The target was NADH-quinone oxidoreductase subunit C, a component of bacterial respiratory complex I. Its binding site combined a patch of strands, a few helix residues and a long loop region.

Target sequence, possibly a single domain: MPEHSADPAPSGDQLLDSILQSVPSAETVRSLGDEVVRVSASDLIGLVEEARNGGFEMCVDITVADYLGIRTDHRFEVVINLLSLQHNRRLRLLVPVGEDDPEVPSLVGIYPGANLMEREAYDMFGIRFAGHPDLTRILMPDDWVGHPLRRDFEVGSVPVQFKASPQVS

Starting minibinder, 78 residues: MRRYRIYVVEVDGGYLWPVAMYEETEEGERPVRELDPEGIELLKRPDARAYLMTLWLDEEGRQHREMEEVSPEEVLRQ

Structure prediction before any mutation:
Amino acid sequence: MPEHSADPAPSGDQLLDSILQSVPSAETVRSLGDEVVRVSASDLIGLVEEARNGGFEMCVDITVADYLGIRTDHRFEVVINLLSLQHNRRLRLLVPVGEDDPEVPSLVGIYPGANLMEREAYDMFGIRFAGHPDLTRILMPDDWVGHPLRRDFEVGSVPVQFKASPQVS
Amino acid sequence: MRRYRIYVVEVDGGYLWPVAMYEETEEGERPVRELDPEGIELLKRPDARAYLMTLWLDEEGRQHREMEEVSPEEVLRQ
């Protein structure tokens, strides 16, 4: 079908169009094969609520892309995969996050199953999930230093500072 | 010191997706995260590249990471 298939509004496209129109600033990144949408952290909750109401009843994974050395506009993207079993559809959300205080809203209030996945993403990548009820490490020991899936993870001892240590303050 | 093995899939030229994770203990390997249907689907993509990331503590308490490319088929056999 070479006729700009998006025009006759196939039924599957109608579902996503309805979800995306509630968040006009959302940006489709690539729709060949996968439905991928980039959305700001501030618009994330609204988009996810519309997706859930539109039949995306499961959050099947949350992970992080670390673009250190690859991109210059944002270091991280939080990657959220939603699934509609009734429509047999997947929707991937990309949420850009800067390096300073990387944070997105927690999805636990919408998808209770996101709880442990957010803790894993926090533990492995250092992304905070605002409003998460218990955002603590789940894999590494409490005294583990750093986030092991970051591209610049190094030998994990915190630089030992004598007393006049840099007040990170 | 503890050792961890994390299988990671890279798709779309930069998305790192942990798909399986094991903790190595004196009693053997314990799964922390097992390969699921989502991870299997990622590994089957034509652009998929897979890596084994190993983390451990040395005797001074310093943390180490090594990463080596592995075939997606090797990960699917886990």

Structures and binding outcomes alike came from prediction, and none was measured. Each step applied replacements to the best design so far and was compared with it.

## Step 1: Leu57 and Arg65

Leu57 to Trp in binder strand 4, with Arg65 to Thr in strand 5, gave a far poorer predicted binder and was dropped. Leu57 had rested against target Trp144, while Arg65 had hydrogen-bonded to the backbone of target Arg150 and lain against Phe153. The variant could not be placed reliably on the target, so its contacts were unknown, and neither replacement could be blamed alone.

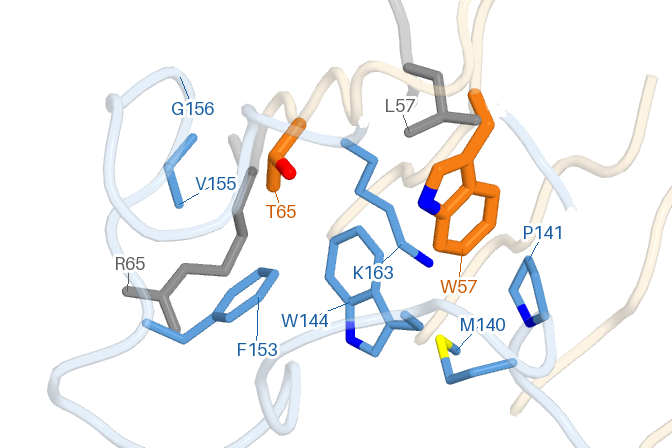
Leu57 to Trp and Arg65 to Thr near target Trp144 and Phe153, with old side chains gray, new ones orange and target residues blue. Each close-up shows one of several predicted models, with close polar atoms joined by dashes; the description keeps to bonds found in a majority of the models.

## Step 2: Glu38, Met53 and Leu57

With Glu38 to Phe in helix 1, and Met53 to Val and Leu57 to Lys in strand 4, predicted affinity increased. All three were carried forward. Position 38 traded a salt bridge with target Arg90 for packing against Asn81, and Val53 kept the contact with target Leu149. Lys57 still touched target Trp144 and added a salt bridge with Asp143. Lysine's long, charge-tipped chain plausibly suited this aromatic and acidic pair, though its contribution was not isolated.

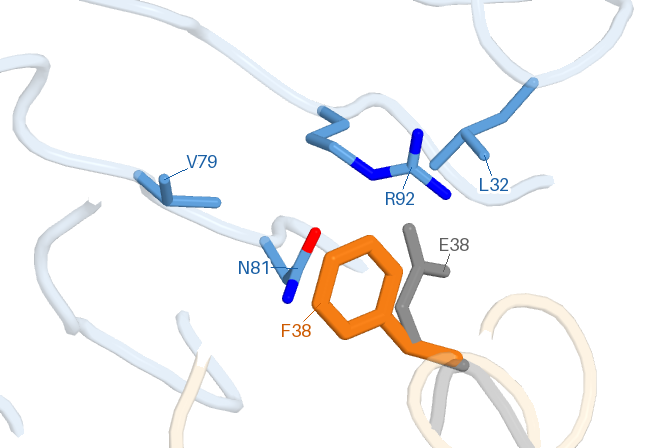
Glu38 to Phe near target Val79, Asn81 and Arg92, with the old binder laid onto the new pose.

## Step 3: Tyr15

Tyr15 to Met in strand 2 left predicted affinity about the same and was not kept. Tyrosine had packed against and hydrogen-bonded to target Tyr67, whereas methionine only grazed Ala65. A new contact between binder Tyr4 and target Pro141 may have offset the loss.

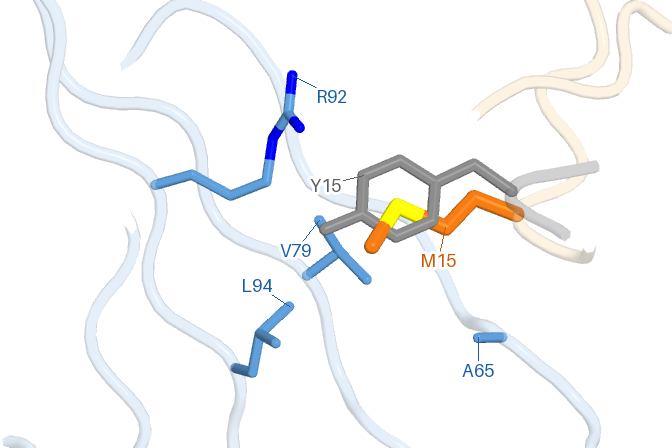
Tyr15 to Met near target Ala65, Val79 and Leu94, with the old binder laid onto the new pose.

## Step 4: Trp17

Trp17 to Lys in strand 2 made a far better predicted binder, which became the best design so far. Tryptophan had lain against target Ala65, Val79 and Arg92. Lysine instead ran alongside target Asp61 and formed a salt bridge with it.

The binder also shifted: its Leu16 gained backbone hydrogen bonding with target Val64, its Tyr4 met target Pro141, and its Arg33 met target Leu139. Exchanging a bulky ring for a complementary charge probably let strand 2 sit better against the target strand.

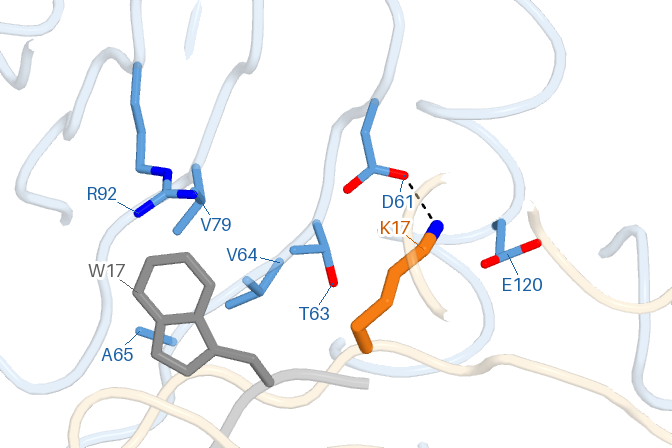
Trp17 to Lys near target Asp61, Ala65, Val79 and Arg92.

## Step 5: Val32

Predicted affinity hardly moved with Val32 to Leu in strand 3, so valine stayed. Valine had sat against target Leu139, which the larger leucine only brushed, suggesting that a close fit here mattered little.

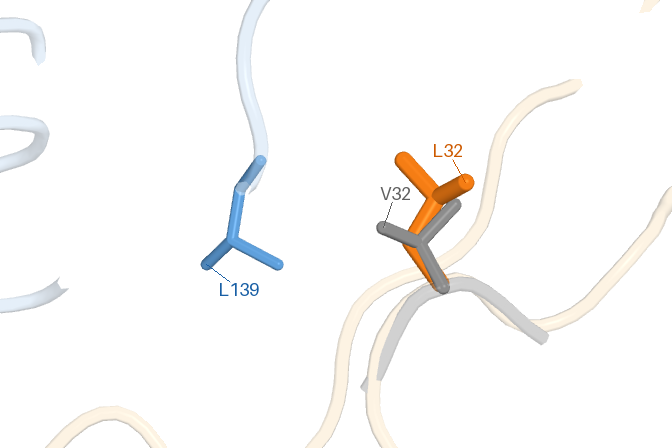
Val32 to Leu beside target Leu139.

## Step 6: Leu16 and Val32

Leu16 to Lys in strand 2 and Val32 to Ile in strand 3 produced a comparable predicted binder, which was set aside. Lys16 lost leucine's contact with target Phe125 and came near the similarly charged Arg151. Its backbone still hydrogen-bonded to target Thr63 and Val64, which may explain the tolerance. Ile32 touched target Leu139 as valine had.

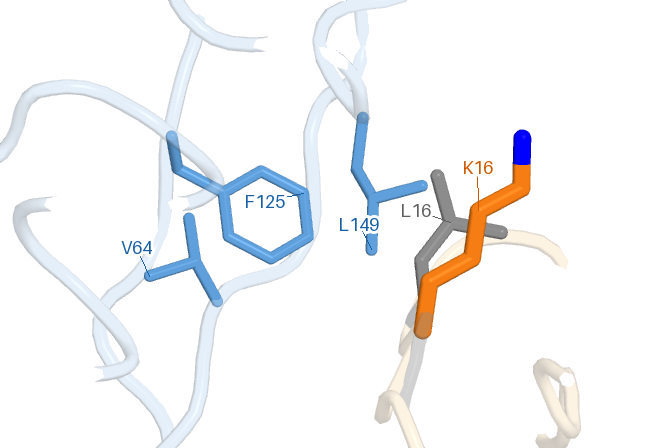
Leu16 to Lys near target Val64, Phe125 and Leu149.

## Step 7: Glu10, Arg45 and Arg65

Glu10 to Pro in strand 1, Arg45 to Leu in a loop and Arg65 to Ala in strand 5 left predicted affinity roughly level, and none was kept. Pro10 lost a salt bridge with target Arg151, while Leu45 removed a positive charge from beside target Arg92. Arg65 had bonded to the backbone of target Pro148 and Arg150 and touched Phe153. Alanine instead paired backbones with target Gln161 and touched Phe162.

The binder moved, bringing its Ile6 against target Met124 and Leu139 but breaking strand 2 hydrogen bonds to target Thr63 and Asp66. Gains and losses may have cancelled.

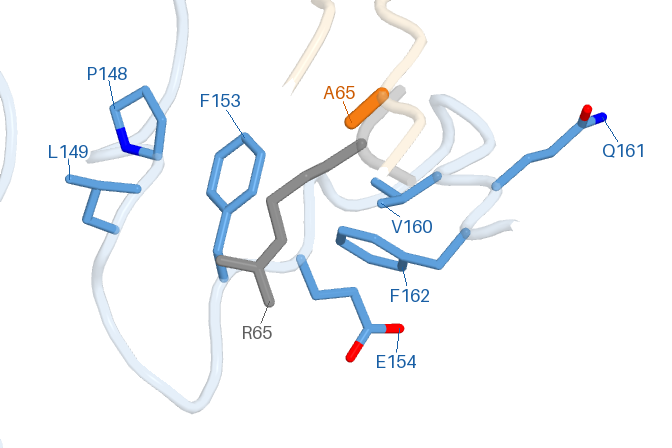
Arg65 to Ala near target Phe153, Gln161 and Phe162.

## Step 8: Phe38 and Gln63

After Phe38 to Trp in helix 1 and Gln63 to Trp in strand 5, predicted affinity decreased, and both were discarded. Trp38 kept phenylalanine's contacts with target Val60, Asp61 and Asn81 and added Arg90. Trp63 still touched target Trp144 but lost glutamine's packing against Val145 and its hydrogen bond to that backbone. Binder Lys57 also parted from Trp144. These losses pointed to position 63, although it was not changed alone.

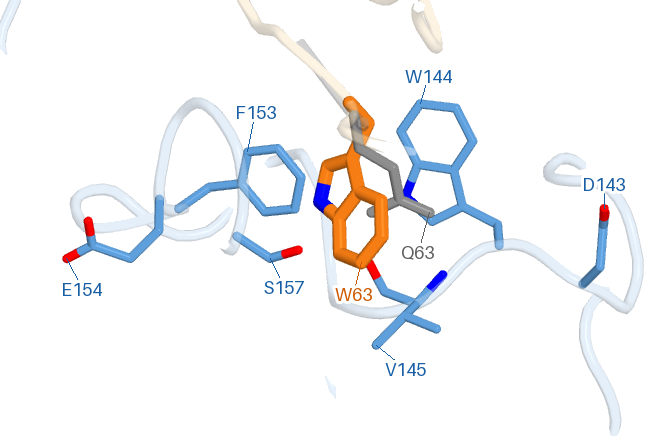
Gln63 to Trp near target Trp144 and Val145.

## Step 9: Arg62 and His64

Arg62 to Ile and His64 to Ile, both in strand 5, made no clear difference to predicted affinity and were not retained. Arg62 had only skimmed target Val160, and Ile62 found no lasting partner. Position 64 exchanged faint contacts with target Trp144 and Val160 for packing against Ser157 and Pro159, without evident benefit.

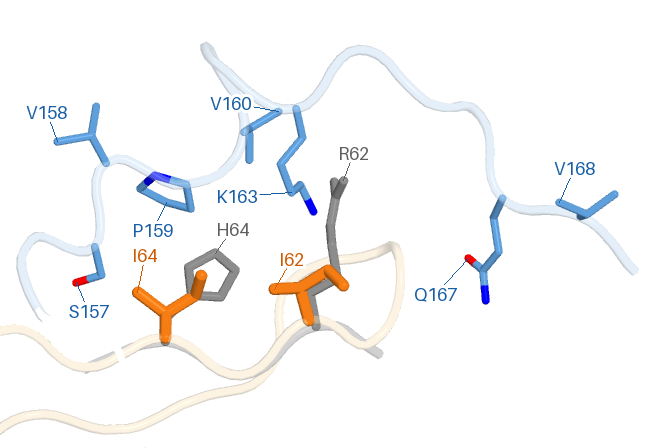
Arg62 to Ile and His64 to Ile near target Ser157, Pro159 and Val160.

## Step 10: Arg65

Arg65 to Val in strand 5 yielded a poorer predicted binder and was rejected. Valine still touched target Phe153, but its short, nonpolar side chain could not hydrogen-bond to the backbone of Pro148 and Arg150. Binder Val53 also lost contact with target Leu149. The likely cost was losing those bonds without the substitute contacts seen in the alanine variant.

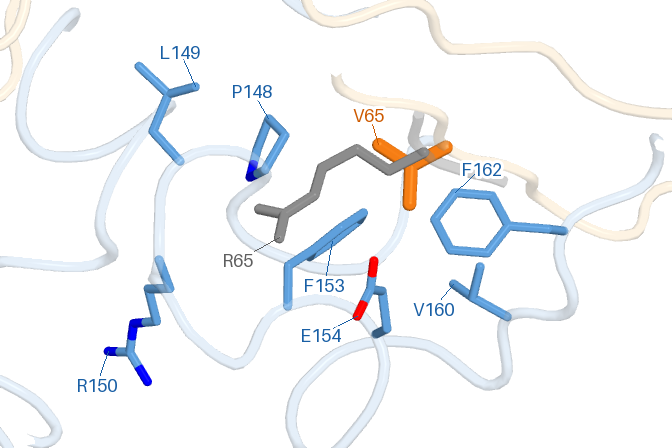
Arg65 to Val near target Pro148, Arg150 and Phe153.

## Step 11: Asp12, Glu60 and Arg65

The loop replacements Asp12 to Ile and Glu60 to Pro, with Arg65 to Met in strand 5, decreased predicted affinity and were dropped. Ile12 gave up a salt bridge with target Arg92, and position 60 had no stable contact before or after. Methionine, like valine, kept target Phe153 but lost the bonds to the target backbone, suggesting that length alone was not enough. Binder Leu16 also lost its bond to target Val64, so several losses may have contributed.

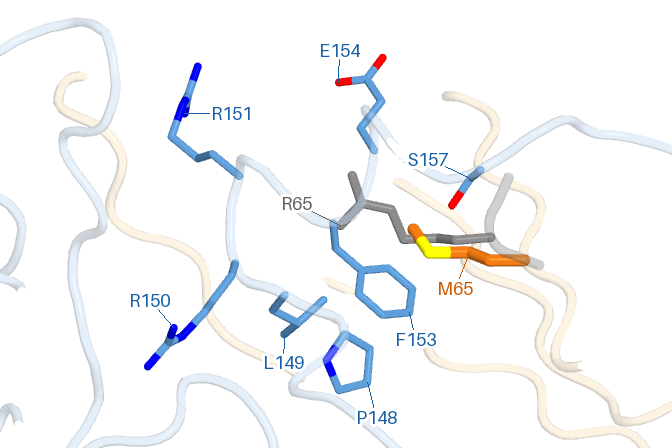
Arg65 to Met near target Pro148, Arg150 and Phe153.

## Step 12: Glu59 and His64

With Glu59 to Met in a loop and His64 to Met in strand 5, predicted affinity held steady, and neither was adopted. Position 59 had no lasting target contact in either form. Met64 settled against target Val155, and binder Gln63 gained contacts with target Ser157 and Pro159. As with isoleucine, firmer packing than histidine's brought no apparent reward.

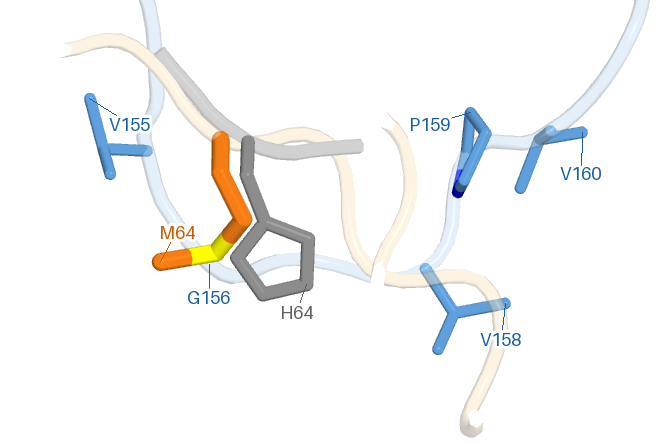
His64 to Met near target Val155, Pro159 and Val160.

## Step 13: Gly39

Gly39 to Ser in helix 1 gave a similar predicted binder, so glycine remained. Neither residue consistently touched the target. Elsewhere, binder Glu10 lost its salt bridge with target Arg151 and binder Gly14 its backbone bond with target Asp66. The contacts did not explain why this cost so little.

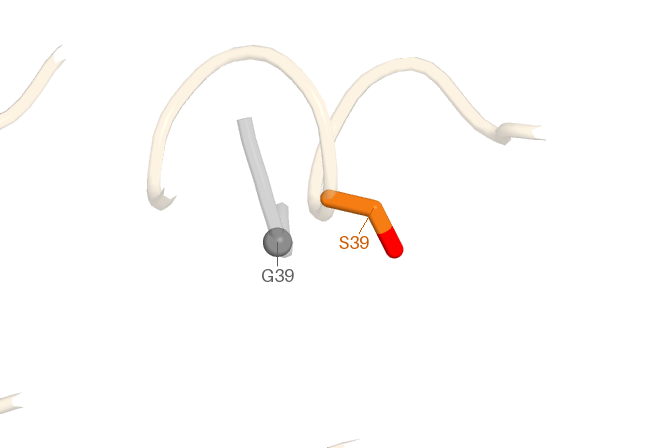
Gly39 to Ser, with no target residue close enough to draw.

## Step 14: Met21, Leu55 and Gln63

Met21 to Arg, Leu55 to Met and Gln63 to Ile, in strands 2, 4 and 5, sharply decreased predicted affinity and were discarded. Arg21 still touched target Leu139, and Met55 still met target Met140, Trp144 and Pro148. Ile63 added contact with target Phe153 but lost the hydrogen bond to the Val145 backbone, while binder Arg33 stopped packing against target Glu120 and Leu139. The missing bond and the new charge beside nonpolar Leu139 were both plausible causes and could not be separated.

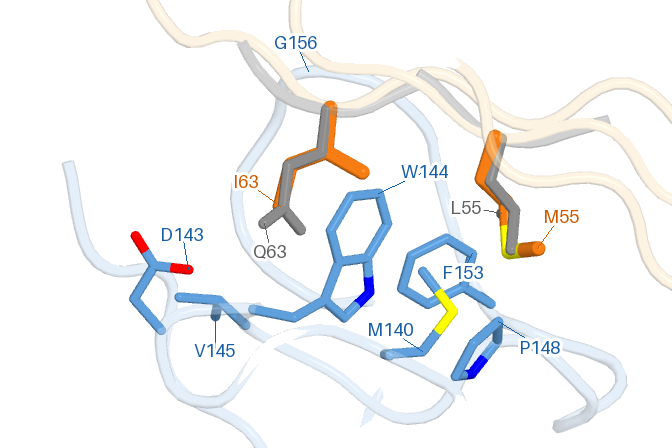
Leu55 to Met and Gln63 to Ile near target Met140, Trp144, Val145 and Pro148.

## Step 15: Glu66

Glu66 to Asn in strand 5 left predicted affinity essentially unchanged and was not taken forward. Neither side chain held a target contact, which probably made the charge unimportant.

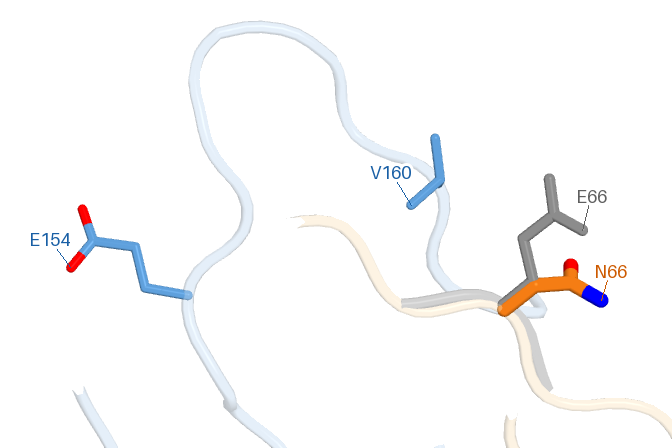
Glu66 to Asn with target Glu154 and Val160.

## Step 16: Arg65 and Met67

Arg65 to Lys and Met67 to Glu, both in strand 5, gave a better predicted binder and were carried forward. Lysine preserved arginine's hydrogen bonds to the backbone of target Pro148 and Arg150 and its contact with Phe153. Position 67 had no stable partner before or after. The contacts therefore did not explain the gain, and neither replacement could take sole credit.

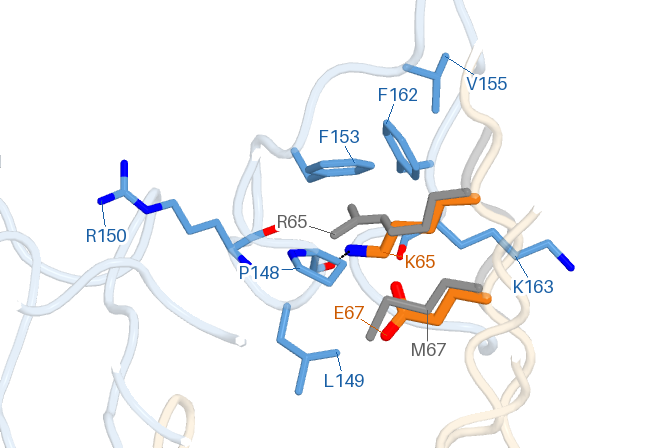
Arg65 to Lys and Met67 to Glu with target Pro148, Arg150 and Phe153.

## Step 17: Gln63

Predicted affinity stayed about level with Gln63 to Arg in strand 5, so glutamine was retained. Arginine kept the packing against target Trp144 and Val145 and the hydrogen bonds to the Val145 and Gly156 backbones, and it also reached Phe153. Binder Lys57 lost its bond to the backbone of target Asp143. Preserving the Val145 bond, which tryptophan and isoleucine had lost, may explain why arginine was tolerated.

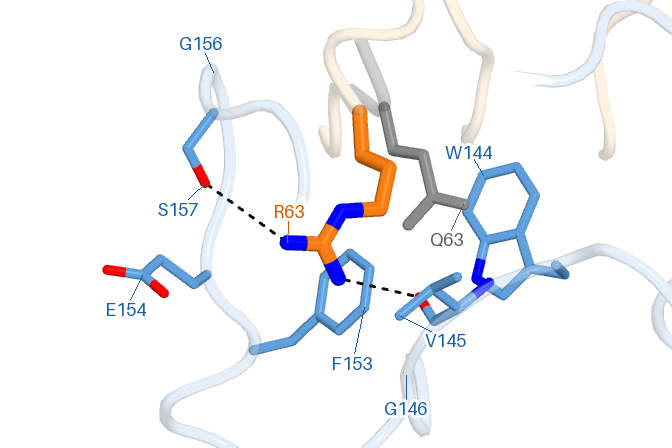
Gln63 to Arg near target Trp144, Val145, Phe153 and Gly156.

## The resulting design

The best design overall came from step 16 and carried Trp17 to Lys, Glu38 to Phe, Met53 to Val, Leu57 to Lys, Arg65 to Lys and Met67 to Glu. It was a far better predicted binder than the start, with a confidently modelled interface.

Final sequence: MRRYRIYVVEVDGGYLKPVAMYEETEEGERPVRELDPFGIELLKRPDARAYLVTLWKDEEGRQHKEEEEVSPEEVLRQ

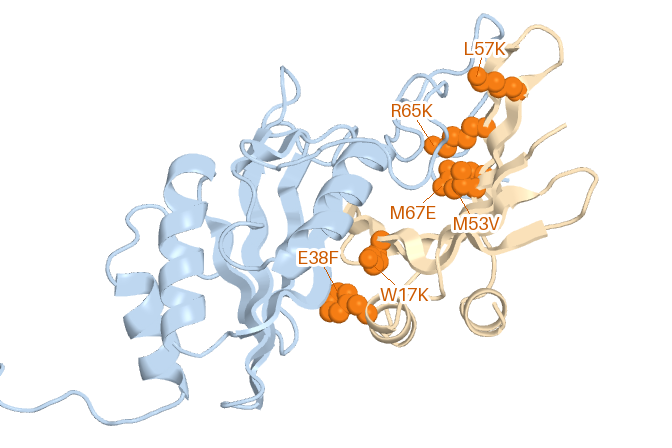
The final complex, with the target pale blue, the binder pale orange and side chains that differ from the start as orange spheres.

## What the predictions favored

At the target's strands, the predictions favored backbone pairing through binder positions 14 and 16, and lysine rather than a bulky ring at 17, facing target Asp61. That was the only replacement shown to increase predicted affinity by itself. Binder Phe38, which arrived in a group, covered nearby target Val60, Asp61 and Asn81.

Along the target's long loop, they favored side chains able both to pack and to donate hydrogen bonds: Gln or Arg at 63 for the target Val145 backbone, and Lys or Arg at 65 for that of Pro148 and Arg150. Binder Lys57 matched target Asp143 and Trp144, while nonpolar residues at 21, 32, 53 and 55 covered target Leu139, Met140, Pro148 and Leu149.

Replacements at binder positions 15, 32, 39, 62, 64 and 66 changed little. The predictions argued against trading the hydrogen bonds at 63 and 65 for hydrophobic contact alone: every such variant was a poorer predicted binder, and the alanine variant, which broke even, had shifted and found another backbone partner.